The target was a flavin reductase from Thermoplasmata. Its site comprised a charged stretch of helix, neighbouring strands bearing both hydrophobic and charged side chains, and the adjoining loops.

Target sequence: MDKEALLKVTYGMYIVSSMKGQRMNGLVINTANQVTSKPACVSICINRENLTHEYIRDSGVFSISILKQETPLKFIGRWGFRSGRDIDKFEGTSYKTGKSGAPIVLDNALGYLDLKLLDHLSVGTHTIFVGEIMESEMMEDTAPLTYSYYRNIRGGRSSRYAPTYEE

Starting antibody Fv: VH: EVQLQQSGPELVKPGASVKISCKASGYNFTKYAMHWVKQSHGKSLEWVGYTDSDGGFIGYNQKFKSKATLTLDNSSRTAYMELRSLTSEDSAVYYCVRTAIRGGRAALAYWGQGTTLTVSS VL: DIKMTQSPSSMYASLGERVTITCKASQGIGIFLSWFQQKPGKSPKTLIYRADDLHDGVPSRFSGSGSGQDYSLTISSLEYEDMGIYYCLQNSKDPFTFGAGTKLELK

Folding the sequences together gives this model.
């Protein structure tokens, strides 16, 4: 396999958040894609070992916060490399509750999508969740953070649990 | 055609235990969660808990955690609820309910016919 | 526990009439709201889930609306078979909790 071709697949950078009962969690992902426009649907891809995977599958709701280009690496480290089993990521975080009931991270977000789950498909270590947008908002007119910019300009790394992980 | 067939009525004495069954057909049993709901005479419905074979989870309403034990037998496509240390307050109709979509705590959609439990001395 | 308050507790309505039943949650519950119908001696039947999603096989005269804490079930034109007790349920937070019910009787 020529791994150089995979590196040319393009991605953004996002916080995906969900809830289960009273508990909330989220993680950094780069694998969000619009699937359809009418109705507007988006897919995300999450490792089955992540706590937020359990929350999305169980509750059937999730949100996507679209990260700004200048998002601090420390923020990405907290949400991308720390487990919600070990820390409460929402402690000290600016967020709101979406129309769906999902928590929505506002810190470092230029906008967000609030979604209800339609279906999901598991492939090996990961699950693709497809959601329908219930509500969306732009909060700031600025450049989004791309995975390419994160890796190549900011010097960032992938989590071992991301589908884009490289050793 | 999702179908949930529950075991028949039970008349038991205080202090006994009972195991109510819910046999499922018409869908992939291991993909959907099964919930249990209690309905007392003249009272609203109460959620007991759920089993989610796909996710490997069992959850209980804390009110029922010491009263009920929820189990599954995937090979027979049957969910079970065991109620123990029965009192007259356990007399009710008990329903199994499958979720609308996949997900352990997804909305309740497909109801069994109910099992009437009567606890009397 | 999230308290679900239904209104009215009972009502009479005529055939063909538009009927609205409400359900208020003690805190925000997002889309985690369902409506059920129960006829005497029968198990509940799901009508609506996720606030406004019509369950398979339910007539289109039934609809759900609302968000946050305030939700409604509407029957656009009442039919004889619509008599019974209607319940709401929240599944946002544990434990799942039901409303006390709204009894709908023919006038």
């Amino acid at each position: 396999m020529d791994k150089e071709a995979l590196l040319k697949v393009t991605y953004g950078m996002y916080i995906v958040s969900s809830m289960k009962g009273q508990r909330m969690n989220g993680l950094v992902i780069n694998t969000a894609n619009q699937v359809t426009s009418k109705p507007a649907c988006v897919s995300i891809c999450i490792n089955r070992e992540n706590l937020t995977h359990e929350y999305i599958r169980d509750s059937g709701v999730f949100s996507i916060s679209i990260l700004k280009q200048e998002t601090p690496l420390k923020f990405i480290g907290r949400w991308g490399f720390r487990s919600g089993r070990d820390i409460d990521k929402f402690e000290g975080t600016s967020y709101k509750t979406g129309k769906s009931g999902a928590p929505i991270v506002l810190d470092n977000a230029l906008g967000y999508l609030d979604l209800k789950l339609l279906d999901h498909l598991s492939v090996g270590t990961h699950t693709i969740f497809v959601g329908e947008i219930m509500e969306s908002e732009m909060m700031e007119d600025t450049a989004p953070l791309t995975y390419s910019y994160y890796r190549n300009i900011r010097g960032g790394r992938s989590s071992r649990y991301a589908p884009t992980y490289e050793e | 055609e999702v179908q949930l067939q529950q075991s028949g009525p039970e008349l038991v004495k205080p202090g006994a235990s009972v195991k109510i069954s819910c046999k499922a057909s018409g869908y992939n049993f291991t993909k959907y969660a099964m919930h249990w709901v209690k309905q007392s005479h003249g009272k609203s419905l109460e959620w007991v808990g759920y089993t989610d074979s796909d996710g490997g989870f069992i959850g209980y309403n804390q009110k029922f955690k010491s009263k009920a034990t929820l189990t599954l037998d995937n090979s027979s496509r049957t969910a079970y609820m065991e109620l123990r240390s029965l009192t007259s307050e356990d007399s009710a109709v008990y329903y199994c309910v499958r979720t609308a979509i996949r997900g352990g705590r997804a909305a309740l959609a497909y109801w069994g016919q109910g099992t009437t439990l009567t606890v009397s001395s | 526990d999230i308290k679900m308050t239904q209104s009215p507790s009972s009502m009479y309505a005529s055939l063909g009439e538009r009927v609205t039943i409400t359900c208020k949650a003690s805190q925000g519950i997002g889309i985690f709201l369902s409506w059920f119908q129960q006829k005497p001696g029968k198990s509940p039947k799901t009508l609506i889930y996720r606030a406004d999603d019509l369950h398979d096989g339910v007539p289109s005269r039934f609809s759900g609306s609302g968000s946050g804490q305030d939700y409604s079930l509407t029957i656009s034109s009442l039919e004889y078979e619509d008599m019974g007790i209607y319940y709401c349920l929240q599944n946002s937070k544990d434990p799942f909790t039901f409303g006390a019910g709204t009894k709908l009787e023919l006038k």

Residues are numbered sequentially along each chain; those of the antibody are marked VH or VL, and unmarked residues belong to the target. All structures and outcomes were computed, and none was tested experimentally.

In the starting model, VH faced the helix, with salt bridges from VH Asp52 to Arg57 and from VH Arg105 to Asp58. VL Ile31 and VL Phe32 covered the patch around Met19, Val61 and Met134, and VL Asp53 paired with Lys116. Each variant was made from and compared with the incumbent, the best design up to that point.

The replacement VL I31Q, in CDR-L1, was predicted to diminish binding severely. The isoleucine had rested against Val61, Ser100, Lys116 and Met134, with a main-chain hydrogen bond to Ser100. The variant could not be placed reliably, possibly because a polar amide suited this largely nonpolar patch poorly.

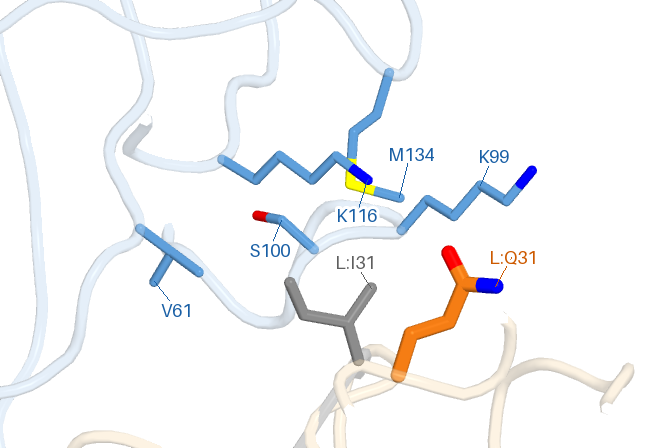
VL I31Q overlaid on the incumbent's pose near Val61 and Met134, with the old side chain gray, the new one orange and target residues blue. Here and below, any dashes link polar atoms that lie close in one sampled model; the text follows the consensus of the predictions, so the two can differ.

Combining VH G55V, VL F32L and VL R50K left predicted binding essentially unchanged. The CDR-H2 valine leaned on Arg57, the leucine kept Met19 and Val61 but lost Ser59, and the lysine hydrogen-bonded to the backbone of Leu117 but not Gly60. A new salt bridge from VL Asp52 to Lys116 may have offset lost backbone bonds between CDR-H3 and Asp58. The incumbent was retained.

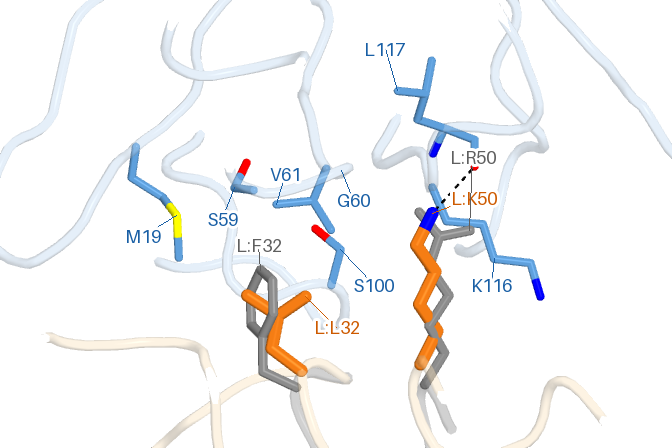
VL F32L and VL R50K with Met19, Val61, Gly60 and Leu117.

VH A106T, in CDR-H3, was predicted to boost binding greatly and became the incumbent. Alanine had only grazed Asp58, whereas threonine lay lightly along Arg57 to Gly60. VL Arg50 came against Lys116 but lost its bond to Gly60, and some hydrogen bonds to Asp58 also disappeared. These contacts did not explain so large a gain; the β-branched side chain may have steadied the loop.

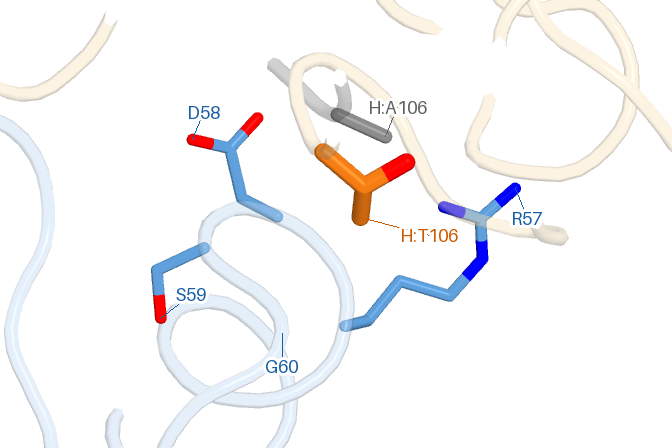
VH A106T beside Arg57, Asp58, Ser59 and Gly60.

At the adjacent position, VH R105L was predicted to destabilize the complex strongly. Arginine had contacted Lys20 and held Asp58 through both a salt bridge and a main-chain hydrogen bond. No dependable binding mode emerged with leucine, suggesting that hydrophobic bulk could not substitute for the charge pair.

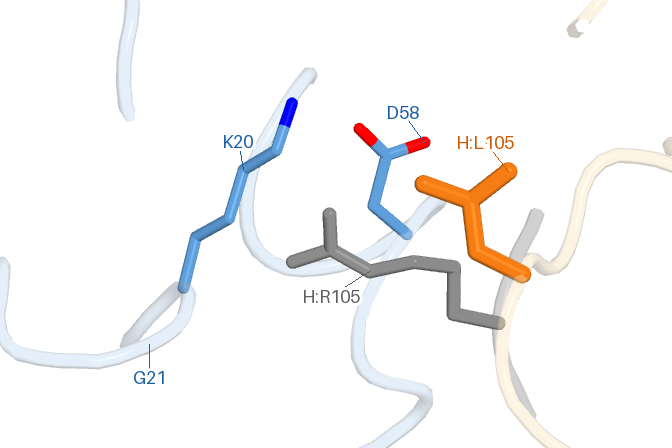
VH R105L with Lys20, Gly21 and Asp58.

A variant carrying VH D54N, VH F57P and VL S92T was predicted to diminish binding sharply. In CDR-H2, the aspartate had formed a salt bridge with Arg57 and the phenylalanine had lain against Glu54; the CDR-L3 serine had scarcely reached Met19 and Gly21. The new placement was uncertain. Charge loss or backbone strain from proline could have contributed, but neither was isolated.

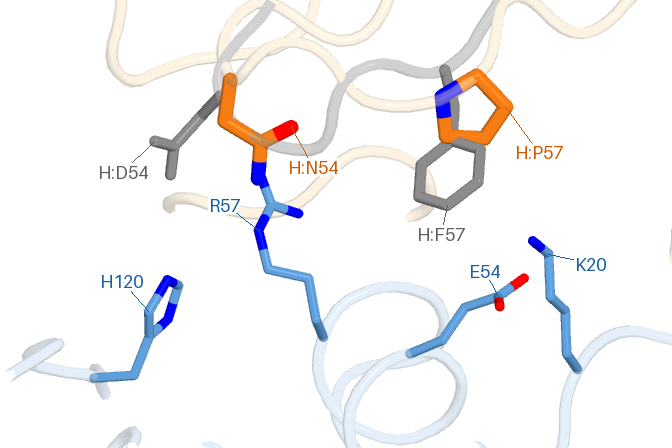
VH D54N and VH F57P overlaid on the incumbent's pose near Glu54 and Arg57.

Introducing VH G55K into CDR-H2 was predicted to destabilize the complex markedly. Lysine pressed against Arg57, which glycine had only brushed, bringing like charges together. VH Arg102 lost its packing with His120 and VH Arg105 with Lys20, although VL Arg50 regained its bond to Gly60.

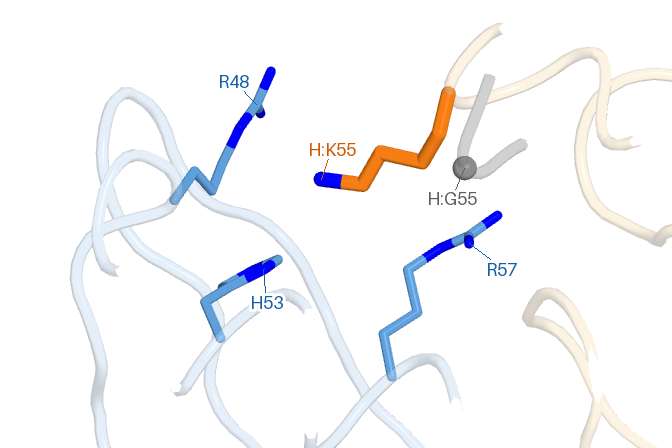
VH G55K with Arg48, His53 and Arg57.

The opposite charge, VH G55D, was predicted to diminish binding greatly. Aspartate formed a salt bridge with Arg57, but VH Phe57 lost contact with Glu54. Since both charges fared badly, repulsion alone was an insufficient explanation. The loop may have favored glycine's compactness, although valine had been tolerated alongside other replacements.

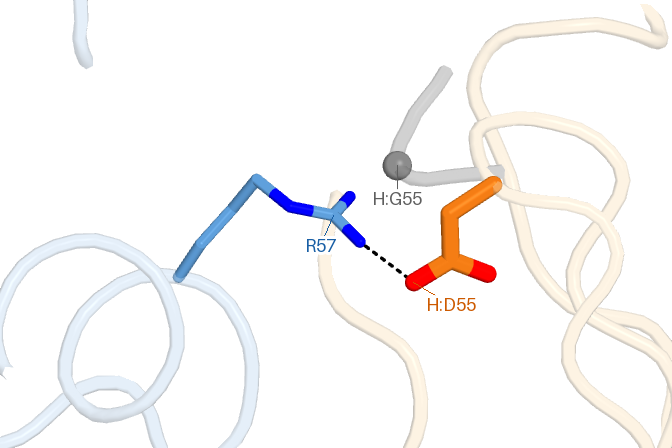
VH G55D beside Arg57.

Together, VH F57L, VH R102Y and VH G103A were predicted to diminish binding. Leucine gave up the contact with Glu54. Tyrosine lay against Arg57, Leu117, His120 and Phe129, but lacked arginine's salt bridge to Asp119 and hydrogen bonds to His120, while alanine lightly met the helix end and Leu117. VL Ile31 also lost its bond to Ser100 and its contact with Lys116. No single replacement could be blamed.

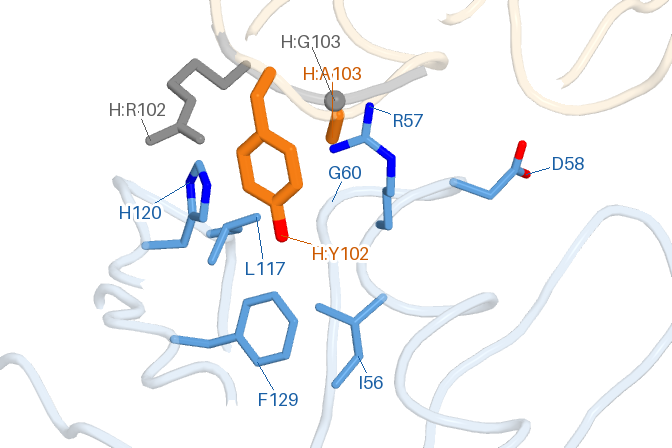
VH R102Y and VH G103A with Arg57, Leu117, His120 and Phe129.

The set VL D53E, VL S92F and VL K93N was predicted to stabilize the complex and was carried forward with VH A106T. In CDR-L2, the longer glutamate kept the Lys116 salt bridge and added packing against that residue. In CDR-L3, phenylalanine covered Met19, and asparagine traded lysine's packing against Gln22 for contact with Gly21 and a hydrogen bond to the Gln22 backbone. Aromatic burial of methionine plausibly helped, but the gain belonged to the set.

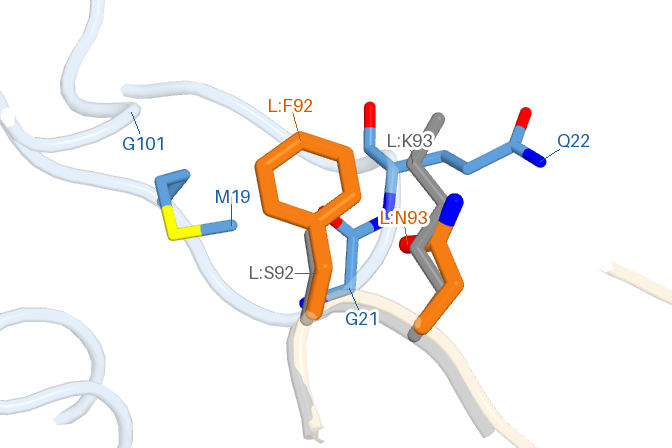
VL K93N and VL S92F with Met19, Gly21 and Gln22.

In CDR-H3, VH G104D was predicted to destabilize the complex severely. Glycine had sat at the edge of Arg57 and Asp58, and the variant gave no trustworthy arrangement. A carboxylate here may have crowded the helix end and repelled Asp58.

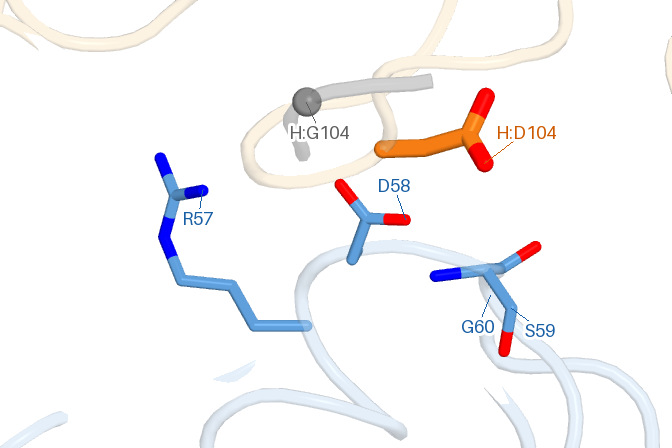
VH G104D overlaid on the incumbent's pose near Arg57 and Asp58.

The uncharged replacement VH G104Q was predicted to diminish binding substantially. Glutamine reached Gly60, an added contact that did not account for the decline. Taken with the aspartate result, this suggested a need for glycine's small size or backbone freedom, beyond any effect of charge.

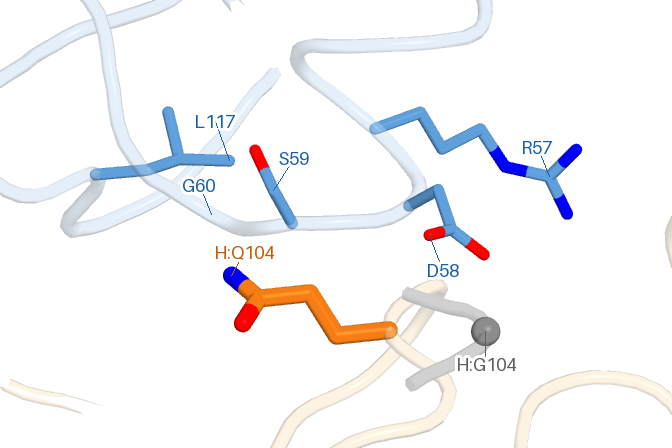
VH G104Q with Arg57, Asp58, Gly60 and Leu117.

VH D52K, combined with VL F32Y and the reversion VL N93K, was predicted to destabilize the complex strongly. The replacements put a positive charge in place of an Arg57 salt-bridge partner, added a hydroxyl to the ring covering Met19, Ser59 and Val61, and removed the asparagine bonded to Gln22. The resulting geometry was unreliable, and repulsion from Arg57 was only one candidate cause.

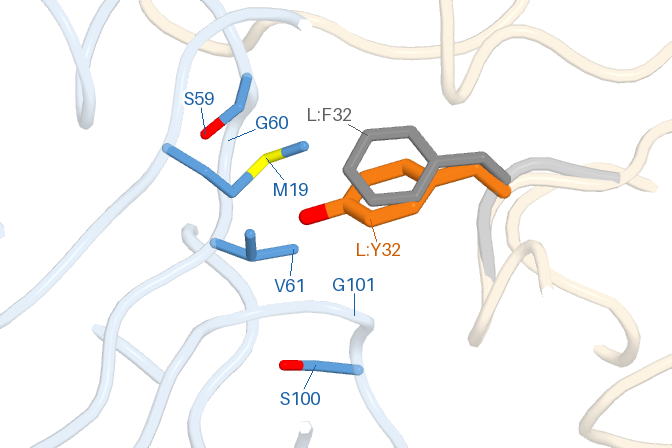
VL F32Y overlaid on the incumbent's pose near Met19, Ser59 and Val61.

With VH D54K, VL D52L and VL N93Q, binding was predicted to diminish steeply. VH Asp54 had paired with Arg57, VL Asn93 had engaged Gly21 and Gln22, and VL Asp52 had lacked a persistent partner. The variant's orientation remained unresolved. Charge reversal beside Arg57 was again a plausible cause, though not tested alone.

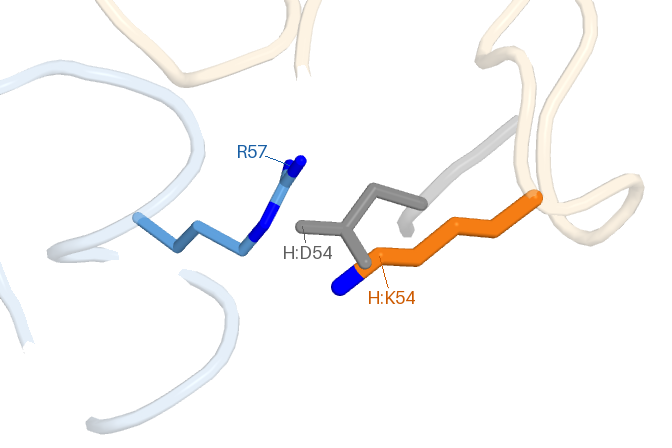
VH D54K overlaid on the incumbent's pose beside Arg57.

The combination of VH G55Q, VH R105H and VL I31Y was predicted to destabilize the complex greatly. No credible docking was obtained, and each position had already proved sensitive on its own. Histidine probably could not maintain the Asp58 salt bridge, tyrosine may have been too large for the patch at Val61 and Met134, and glutamine added bulk near Arg57.

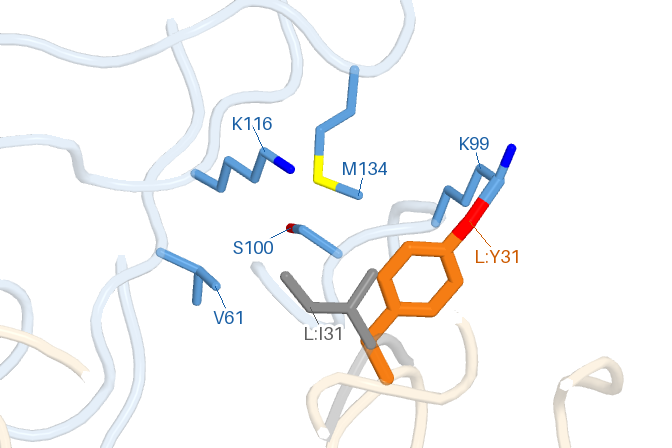
VL I31Y overlaid on the incumbent's pose near Val61, Ser100, Lys116 and Met134.

VH Y50F, VH I101L and VH R102Y jointly made little difference to predicted stability. Phenylalanine lost a faint contact with Asp58, and leucine skimmed Leu118 as well as Leu117. The new tyrosine stayed against His120 and bonded to Arg57 through its backbone, perhaps compensating for the lost Asp119 salt bridge and His120 hydrogen bond. The variant was not adopted.

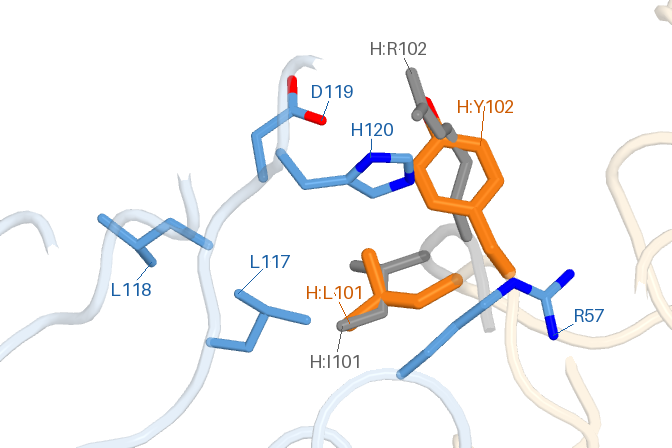
VH R102Y and VH I101L with Arg57, Leu117, Asp119 and His120.

Made alone, VH G103A was predicted to boost binding and was kept. Glycine had just reached Arg57, whereas alanine lightly touched Arg57 to Gly60 and Leu117. Its neighbours gained backbone hydrogen bonds, VH Arg102 to Arg57 and His120 and VH Gly104 to Arg57, so the methyl group may have settled the loop against the helix. The earlier decline involving this replacement probably arose from its companions or its different background.

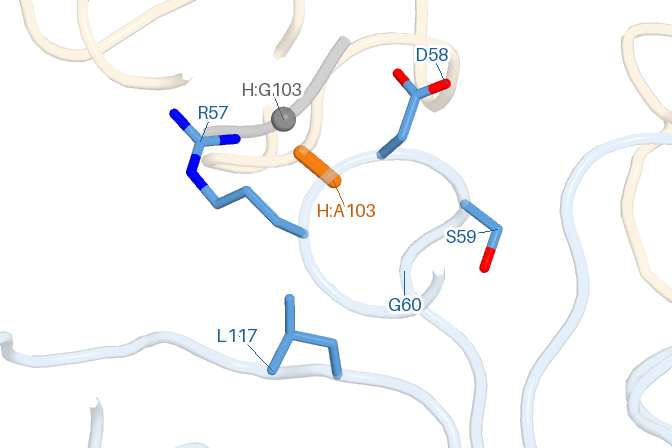
VH G103A with Arg57, Asp58, Ser59, Gly60 and Leu117.

The best design thus carried VH G103A, VH A106T, VL D53E, VL S92F and VL K93N. Its interface was modelled with confidence, and its predicted binding far exceeded that of the starting Fv.

Final sequence: VH: EVQLQQSGPELVKPGASVKISCKASGYNFTKYAMHWVKQSHGKSLEWVGYTDSDGGFIGYNQKFKSKATLTLDNSSRTAYMELRSLTSEDSAVYYCVRTAIRAGRTALAYWGQGTTLTVSS VL: DIKMTQSPSSMYASLGERVTITCKASQGIGIFLSWFQQKPGKSPKTLIYRADELHDGVPSRFSGSGSGQDYSLTISSLEYEDMGIYYCLQNFNDPFTFGAGTKLELK

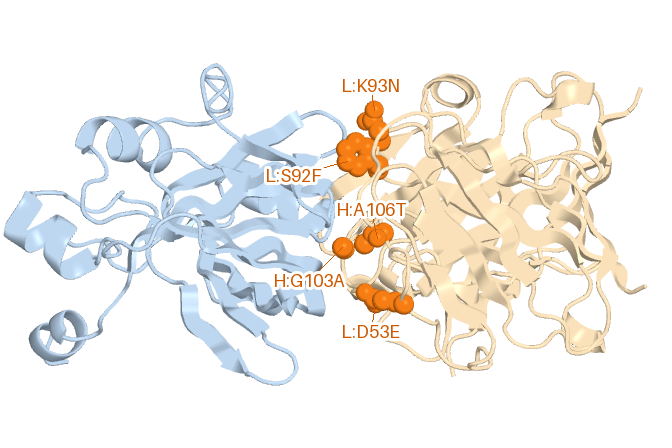
The final complex, with the target pale blue, the binder pale orange and side chains differing from the start as orange spheres.

Overall, the predictions favored charge complementarity at the helix: acidic side chains at VH 52 and 54 for Arg57, and arginine at VH 105 for Asp58, with VH Phe57 lying alongside. Nearby, they preferred modest enlargements of CDR-H3, namely alanine at VH 103 and threonine at VH 106, with glycine kept at VH 104. VH Arg102 engaged Asp119 and His120, although tyrosine was tolerated in one combination. Over Met19, Val61 and Met134, the favored design placed hydrophobic side chains, isoleucine at VL 31 and phenylalanine at VL 32 and 92, flanked by glutamate at VL 53 for Lys116 and asparagine at VL 93 against Gly21. The predictions disfavored a polar amide at VL 31, either charge at VH 55, added bulk at VH 104 and loss of the VH 105 arginine. On evidence from combinations only, they also disfavored lysine in place of the acids facing Arg57.